Substitutions in a minibinder against immunity protein Imm1

The target is immunity protein Imm1 from Allokutzneria, or possibly one domain of it.

Target sequence: MIVSAIIGNEFRYAHTADEIDALIDEAFSGHFSYAVSRFYLSDRPCSNGDEDGNGHHYPGHALGLGTSDDGQFAALHFYATGVLVQSLNEPPLPDAPAVIYNTESDLYFPANAVIDQGTARIAVVEYCRTGTQPSSVDWQPCEII

Starting binder sequence: MEITLNNDEEVLIVRDDDGDKVKLLVDGELTEEEAKEAAEILKTFLDENSTKKDRREAALKLRKLLKEKGIIPEKIVLETKKPKLFF

Computed backbone of the complex, before any changes:
Amino acid sequence: MIVSAIIGNEFRYAHTADEIDALIDEAFSGHFSYAVSRFYLSDRPCSNGDEDGNGHHYPGHALGLGTSDDGQFAALHFYATGVLVQSLNEPPLPDAPAVIYNTESDLYFPANAVIDQGTARIAVVEYCRTGTQPSSVDWQPCEII
Amino acid sequence: MEITLNNDEEVLIVRDDDGDKVKLLVDGELTEEEAKEAAEILKTFLDENSTKKDRREAALKLRKLLKEKGIIPEKIVLETKKPKLFF
Repeated sequence: MIVSAIIGNEFRYAHTADEIDALIDEAFSGHFSYAVSRFYLSDRPCSNGDEDGNGHHYPGHALGLGTSDDGQFAALHFYATGVLVQSLNEPPLPDAPAVIYNTESDLYFPANAVIDQGTARIAVVEYCRTGTQPSSVDWQPCEII
Repeated sequence: MEITLNNDEEVLIVRDDDGDKVKLLVDGELTEEEAKEAAEILKTFLDENSTKKDRREAALKLRKLLKEKGIIPEKIVLETKKPKLFF
């Protein structure tokens, strides 16, 4: 099993827990808060394929990690077959910043999806280990793909 | 504007005359009619004059179209120099 990540529109790959932690650190660096980073767990590297789509590979599930500009907050997006959800914090964190889903499409996570960095890191590590929806976080339906 | 539907790889590609592309990656198969409807929405992401608001509306419209057909798109990729994600 290999972890593939899209951070800053660049593919990254990880095989070990330390490599996964390094990718999460990069996602929280403050340089990539303009769009979610995506994490995939599959038996082979994820790829967009060639000009015609040949060689395209994704496992049909992914965890999205949105981060605040200061890296202290996050929001999570998860999809799988029949599942489209985002993180839930109830009640919402007071004074939490907005977390961007994707600035190029002016999409934002709702305020009650915002969680602290530590909680988000635990969930990302859990997904990268299991390929399944993290149990360490509460979830709500997502209105954004 | 050129449309390629590759159902074996579950991808729809819309290409403009400059060689810029948008790819829609889906979990499922599209009919030709579904592909034509999705391609019209995807043109917004190729249009250099599109605003962030235009792209937001297109993304939401595409989600609605595909959800009504029971298809969940994985992502949209704009291929100019490097891939971009709009979802």

All structures and effects described here come from computer prediction and may differ from real binding.

What happens when the starting binder receives Lys23Arg, Glu74Trp and Pro83Gly? This variant is predicted to bind much more tightly and becomes the parent sequence. On the binder's fourth strand, Glu74 lay against target Tyr79 and made a backbone hydrogen bond to target Arg38. Tryptophan packs against the target's Tyr40, Tyr58 and Tyr79 and hydrogen-bonds to Tyr79. Binder Arg23 keeps lysine's bond to the target backbone at Asp50 and adds Gly49, while position 83 makes little contact either way. A large ring among tyrosines is a plausible source of the gain, though the substitutions are not separated.

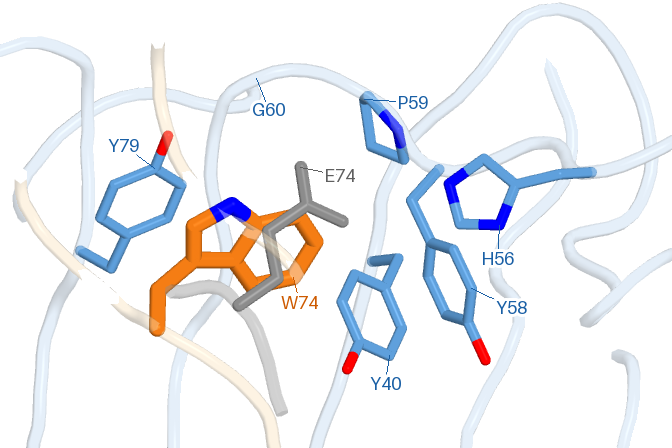
Glu74Trp, with the old side chain in gray, the new one in orange and target residues, including Tyr40, Tyr58 and Tyr79, in blue. Dashes in these pictures mark polar contacts in a single prediction; a bond that most other predictions lack is treated as absent in the text.

What does Ala59His do in the binder's second helix? It is computed to be favorable and is carried forward. Alanine touched target Ile145, whereas histidine hydrogen-bonds to target Ser105 and rests against target Leu107. The ring probably helps by offering both a polar group and a packing surface to this target loop.

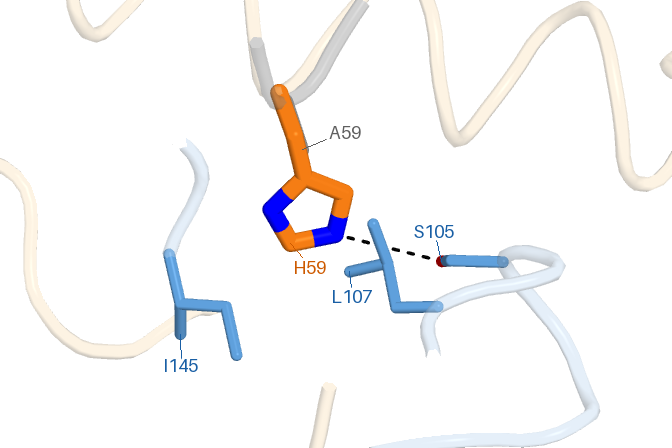
Ala59His with target Ser105, Leu107 and Ile145.

How do Arg56Lys and Ile76Pro fare together? The variant is predicted to bind more weakly, so the parent sequence stays. Lysine at helix position 56 still touches target Leu107 but lacks arginine's hydrogen bond to the backbone of target Asp106. Binder Pro76 reaches target Tyr58, where isoleucine had no steady contact, and the binder shifts on the target. Proline lacks a backbone NH and often disturbs strands, so either substitution could be responsible.

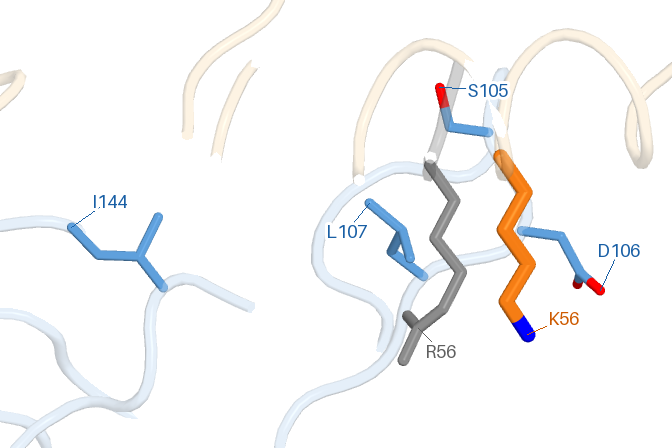
Arg56Lys with target Ser105, Asp106 and Leu107.

And if Arg56Lys is paired with Ile72His? The pair is computed to be unfavorable and is dropped. Binder Lys56 again misses the backbone of target Asp106, suggesting that charge alone does not replace arginine. On the fourth strand, His72 meets target Tyr79 and Leu84 just as isoleucine did, but a polar ring may suit those hydrophobic neighbors less well.

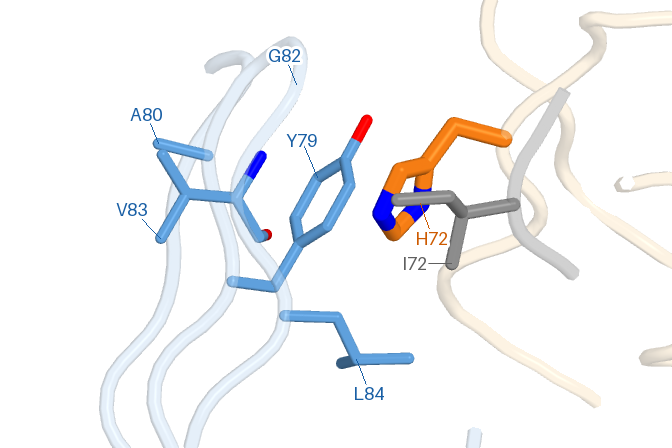
Ile72His with target Tyr79, Val83 and Leu84.

What comes of combining Val11Thr, Arg23His, Arg55His and Arg63Trp? Weaker binding is predicted, and none is kept. Binder Thr11 preserves valine's contact with target His56, but His23 gives up hydrogen bonds to the target backbone at Asn48 and Asp50. In the binder's helix, His55 loses the salt bridge to target Glu104. Trp63 packs on target Leu84 and Glu143, at the expense of a salt bridge to Glu143 and a bond to the Cys142 backbone. The cost may be spread across these polar losses.

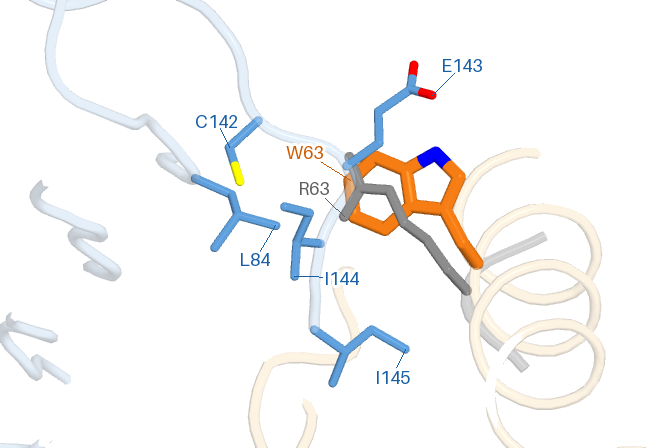
Arg63Trp with target Leu84, Cys142 and Glu143.

What about Lys52Arg, Arg56Gln, Lys84Arg and Phe86Met? This set is computed to be strongly unfavorable and is discarded. Binder Gln56 retains arginine's contacts, while Arg52 and Arg84 gain hydrogen bonds to the target backbone at Thr103 and Asn9, respectively. In the binder's tail, Met86 covers target Ile6, Asn9 and Phe11 as phenylalanine did, but loses a backbone bond to target Asn102. These modest changes do not readily explain so large a drop.

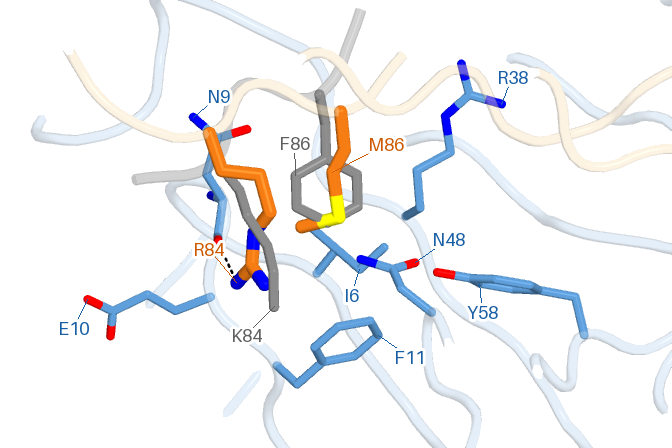
Phe86Met and Lys84Arg with target Ile6, Asn9, Glu10 and Phe11.

How does the binder respond to Glu9Ser, Ile13Arg, Arg15Tyr and Trp74Val? It is predicted to bind far more weakly, leaving the parent sequence in place. Binder Val74 touches target Tyr79 but no longer Tyr40 or Tyr58, and Tyr15 forfeits arginine's salt bridge to target Glu51. Binder Arg13 adds a bond to the Glu51 backbone, and position 9 had little contact to lose. Valine is probably too small to span the tyrosines, although the lost salt bridge may matter too.

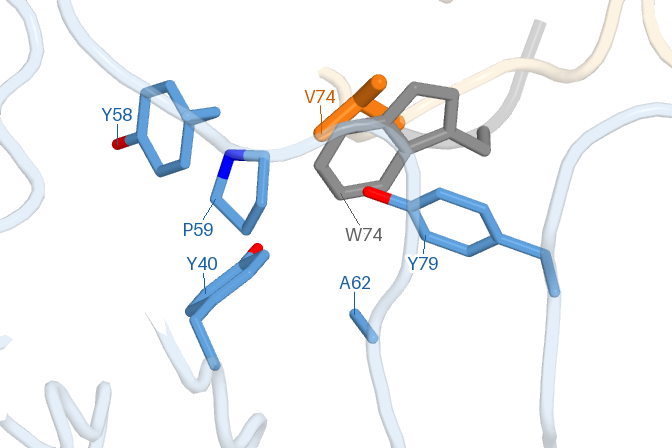
Trp74Val with target Tyr40, Tyr58 and Tyr79.

What is the effect of Leu25Met with Lys52Arg? Tighter binding is predicted, and this variant becomes the parent sequence. On the binder's third strand, methionine takes over leucine's packing against target His56 and Tyr58. Binder Arg52 keeps lysine's contacts with target Thr103 and Glu104 and adds a salt bridge to Glu104. That bridge may help, but it did not form in the earlier variant carrying Arg52, and methionine's flexible fit could also contribute.

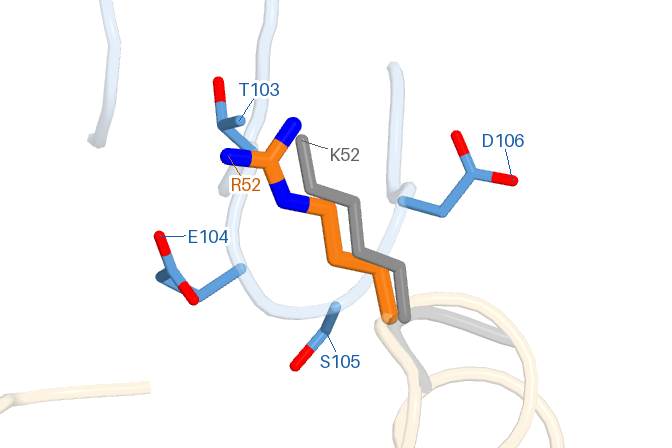
Lys52Arg with target Thr103 and Glu104.

What does Arg55Ala do by itself? The substitution is computed to be unfavorable and is not retained. From the binder's helix, arginine made both a salt bridge and a hydrogen bond to the backbone of target Glu104. Alanine keeps only the packing on target Ser105, and binder His59 loses its bond to that serine. A long, positively charged side chain seems to help hold this acidic loop against the helix.

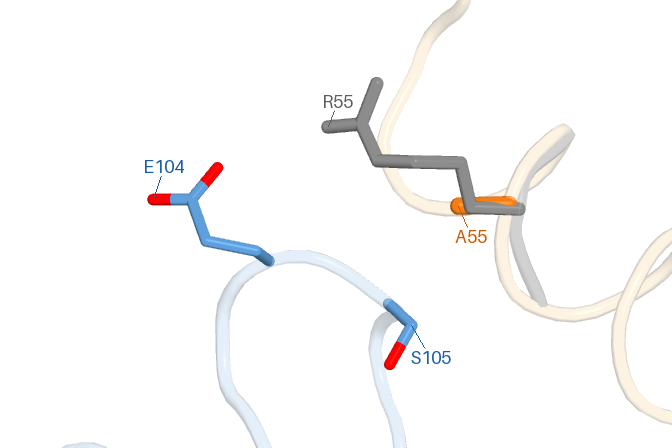
Arg55Ala with target Glu104 and Ser105.

Where do Trp74Arg and Phe86Tyr lead? The variant is predicted to bind much more weakly and is set aside. Like valine, arginine at binder position 74 keeps only target Tyr79, which suggests that length cannot stand in for a broad aromatic face. Binder Tyr86 gains a hydrogen bond to target Asn48 but leaves target Phe11, so the tail may share responsibility.

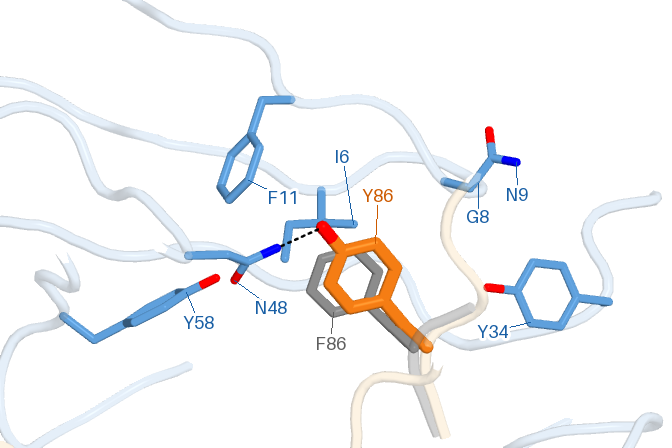
Phe86Tyr with target Ile6, Asn9, Phe11 and Asn48.

What follows from Phe45Pro, Arg56Tyr, Arg63Tyr and Phe86Asn? Together they are computed to be unfavorable, and the parent sequence stands. Binder Asn86 hydrogen-bonds to target Asn9 but abandons the packing on target Ile6 and Phe11. Binder Tyr63 trades bonds to the target backbone for packing on Leu84 and Ile145, while Tyr56 stays against target Asp106 and Leu107. Binder position 45 hardly touched the target, but proline there could distort the first helix.

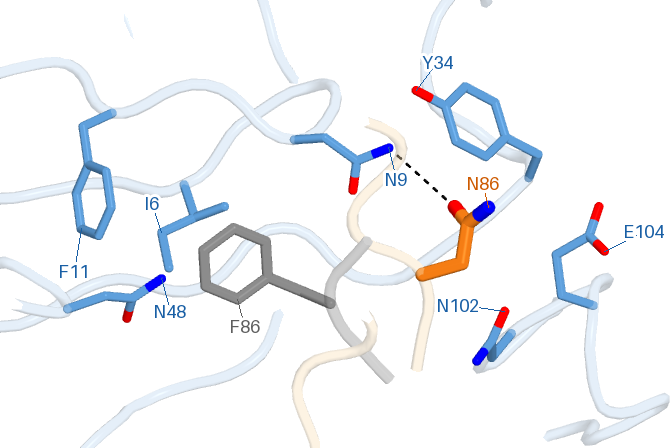
Phe86Asn with target Ile6, Asn9, Phe11 and Asn102.

How do Arg52Met, Leu60Glu and Arg63Asn affect the binder's second helix? The prediction is weaker binding, so they are left behind. Binder Met52 stays against target Thr103 and Glu104 without the salt bridge. Binder Glu60 loses leucine's contact with target Ile144, and Asn63 keeps only a bond to the backbone of target Glu143. Lost packing, along with added negative charge near an acidic target, could account for the result.

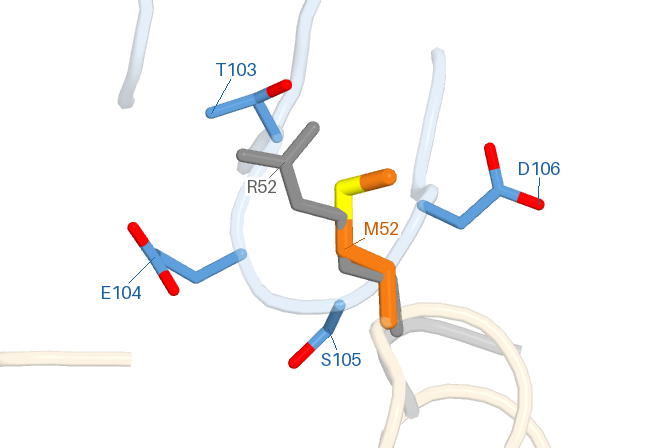
Arg52Met with target Thr103 and Glu104.

What happens with Arg15Phe and Phe87Gly? This pair is computed to be highly unfavorable and is not kept. On the binder's second strand, Phe15 only grazes target Glu51, to which arginine made a salt bridge and a hydrogen bond. Binder Gly87 retains a backbone bond to target Arg38 but has no side chain to lay against target Glu104. As with tyrosine, a neutral ring at position 15 may be a poor partner for glutamate, though glycine could also loosen the tail.

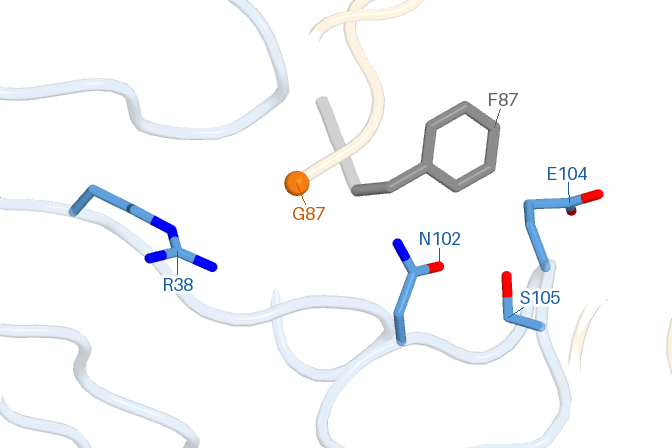
Phe87Gly with target Arg38 and Glu104.

What of Arg52Leu, Arg63Phe, Glu79His and Phe87Gln? The variant is predicted to bind more tightly and takes over as the parent sequence. Binder Gln87 moves from target Glu104 to Ile6 and Asn9, hydrogen-bonding to target Asn48 and the Asn9 backbone, while binder Phe86 leaves Ile6. Binder Phe63 exchanges bonds to the target backbone for packing on Leu84 and Ile145 and still touches Glu143. Binder Leu52 rests on target Glu104 without a salt bridge, so that bridge appears dispensable, and His79 makes no lasting contact. The rearranged tail and hydrophobic packing are plausible contributors, but tyrosine at 63 made similar contacts in an unfavorable variant.

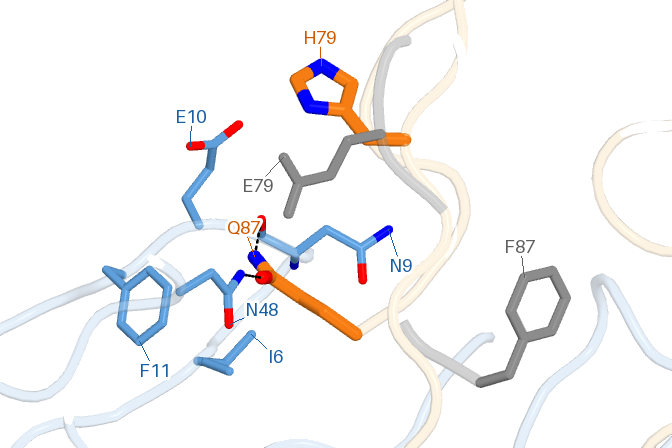
Phe87Gln and Glu79His, with the old binder laid onto the new pose, near target Ile6, Asn9 and Asn48.

How do Ile13Met, Arg23Tyr, Ile76Val and Val77Arg compare? Much weaker binding is predicted, and the parent sequence is retained. Binder Arg23 bonded to the target backbone at Asn48, Gly49 and Asp50, whereas tyrosine sits farther along that loop, at Glu51 to Gly53. Binder Met13 loses the packing on target Glu51, Val76 loses target Ile145, and Arg77 remains against target Asn48. The whole binder shifts, perhaps because arginine no longer anchors the loop.

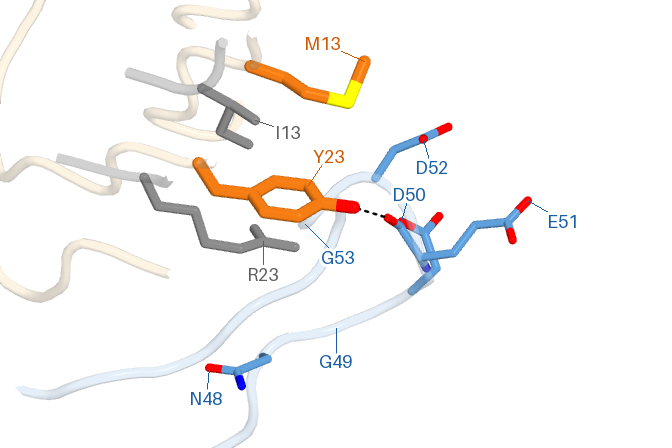
Arg23Tyr and Ile13Met beside the target loop from Asn48 to Gly53.

What does Pro73Ser do alone? It is computed to be strongly unfavorable and is dropped. Proline packed against target Ile145, just ahead of binder Trp74. With serine the binder cannot be placed reliably, so new contacts cannot be read. Proline may supply both a nonpolar surface and the backbone rigidity that positions the fourth strand.

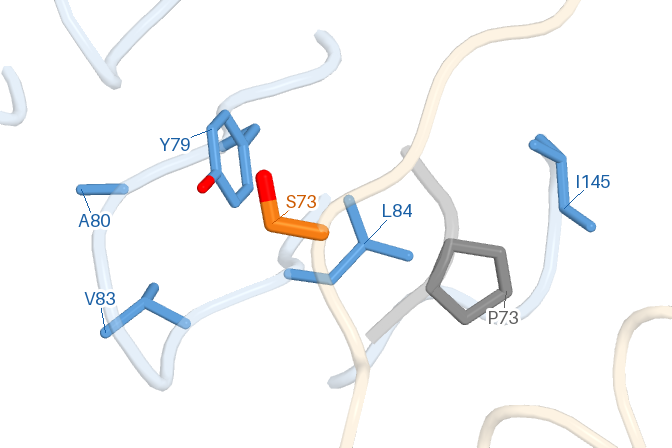
Pro73Ser, laid onto the parent sequence's pose, with target Tyr79, Leu84 and Ile145.

And what results from Arg23Leu, Arg56Ile and Lys84Leu? The variant is predicted to bind far more weakly and is discarded. Binder Arg23 held the target backbone from Asn48 to Asp50, while Arg56 and Lys84 formed salt bridges with target Asp106 and Glu10, respectively. Hydrophobic side chains cannot make these interactions, which may explain the drop, but the predicted placement is too uncertain to show which loss matters most.

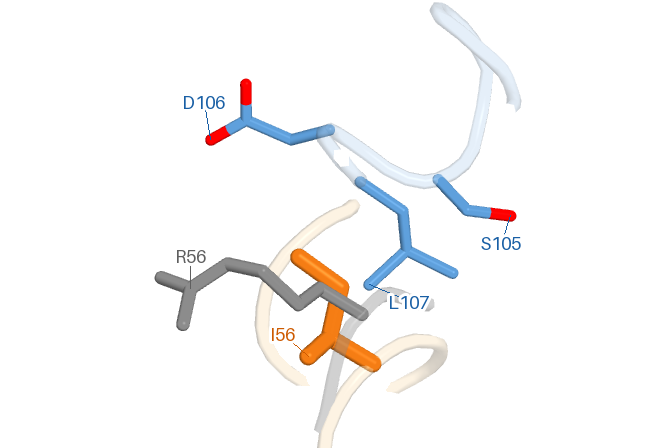
Arg56Ile with target Ser105, Asp106 and Leu107.

The best design overall carries Lys23Arg, Leu25Met, Lys52Leu, Ala59His, Arg63Phe, Glu74Trp, Glu79His, Pro83Gly and Phe87Gln. It is predicted to bind much more tightly than the starting binder, with a confidently modeled interface.

Final binder sequence: MEITLNNDEEVLIVRDDDGDKVRLMVDGELTEEEAKEAAEILKTFLDENSTLKDRREAHLKLFKLLKEKGIIPWKIVLHTKKGKLFQ

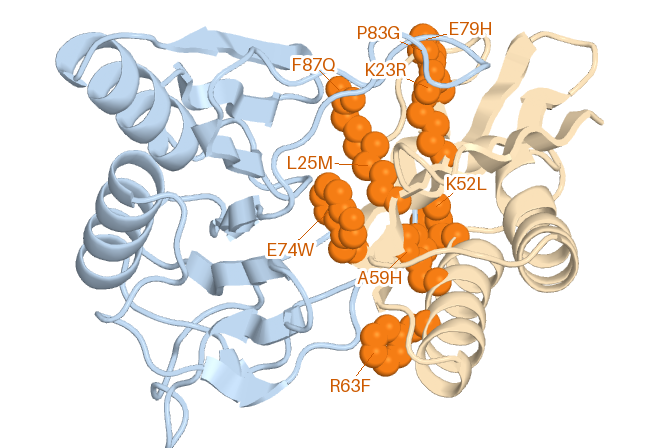
The final complex, with the target in pale blue, the binder in pale orange and side chains that differ from the start as orange spheres.

The predictions favor a binder that presents nonpolar surfaces to the target's tyrosines and hydrophobic residues. Binder Trp74 spans target Tyr40, Tyr58 and Tyr79, with Ile72 against target Leu84 and Pro73 and Phe63 against target Ile145. Around this center, they favor long, basic side chains facing the target's acidic loops: Arg23 at the backbone from Asn48 to Asp50, Arg15 near Glu51, Arg55 at Glu104 and Arg56 at Asp106. Binder His59 supplies a polar ring beside target Ser105 and Leu107, and Gln87 an amide between target Asn9 and Asn48, while position 52 tolerates an uncharged side chain.

Single substitutions support His59, Arg55 and Pro73 most directly, and the other preferences are inferred from combinations. On that evidence, the predictions argue against serine at binder position 73, smaller or charged replacements for Trp74, and stripping the arginines that face the target's acidic loops at positions 15, 23, 55 and 56.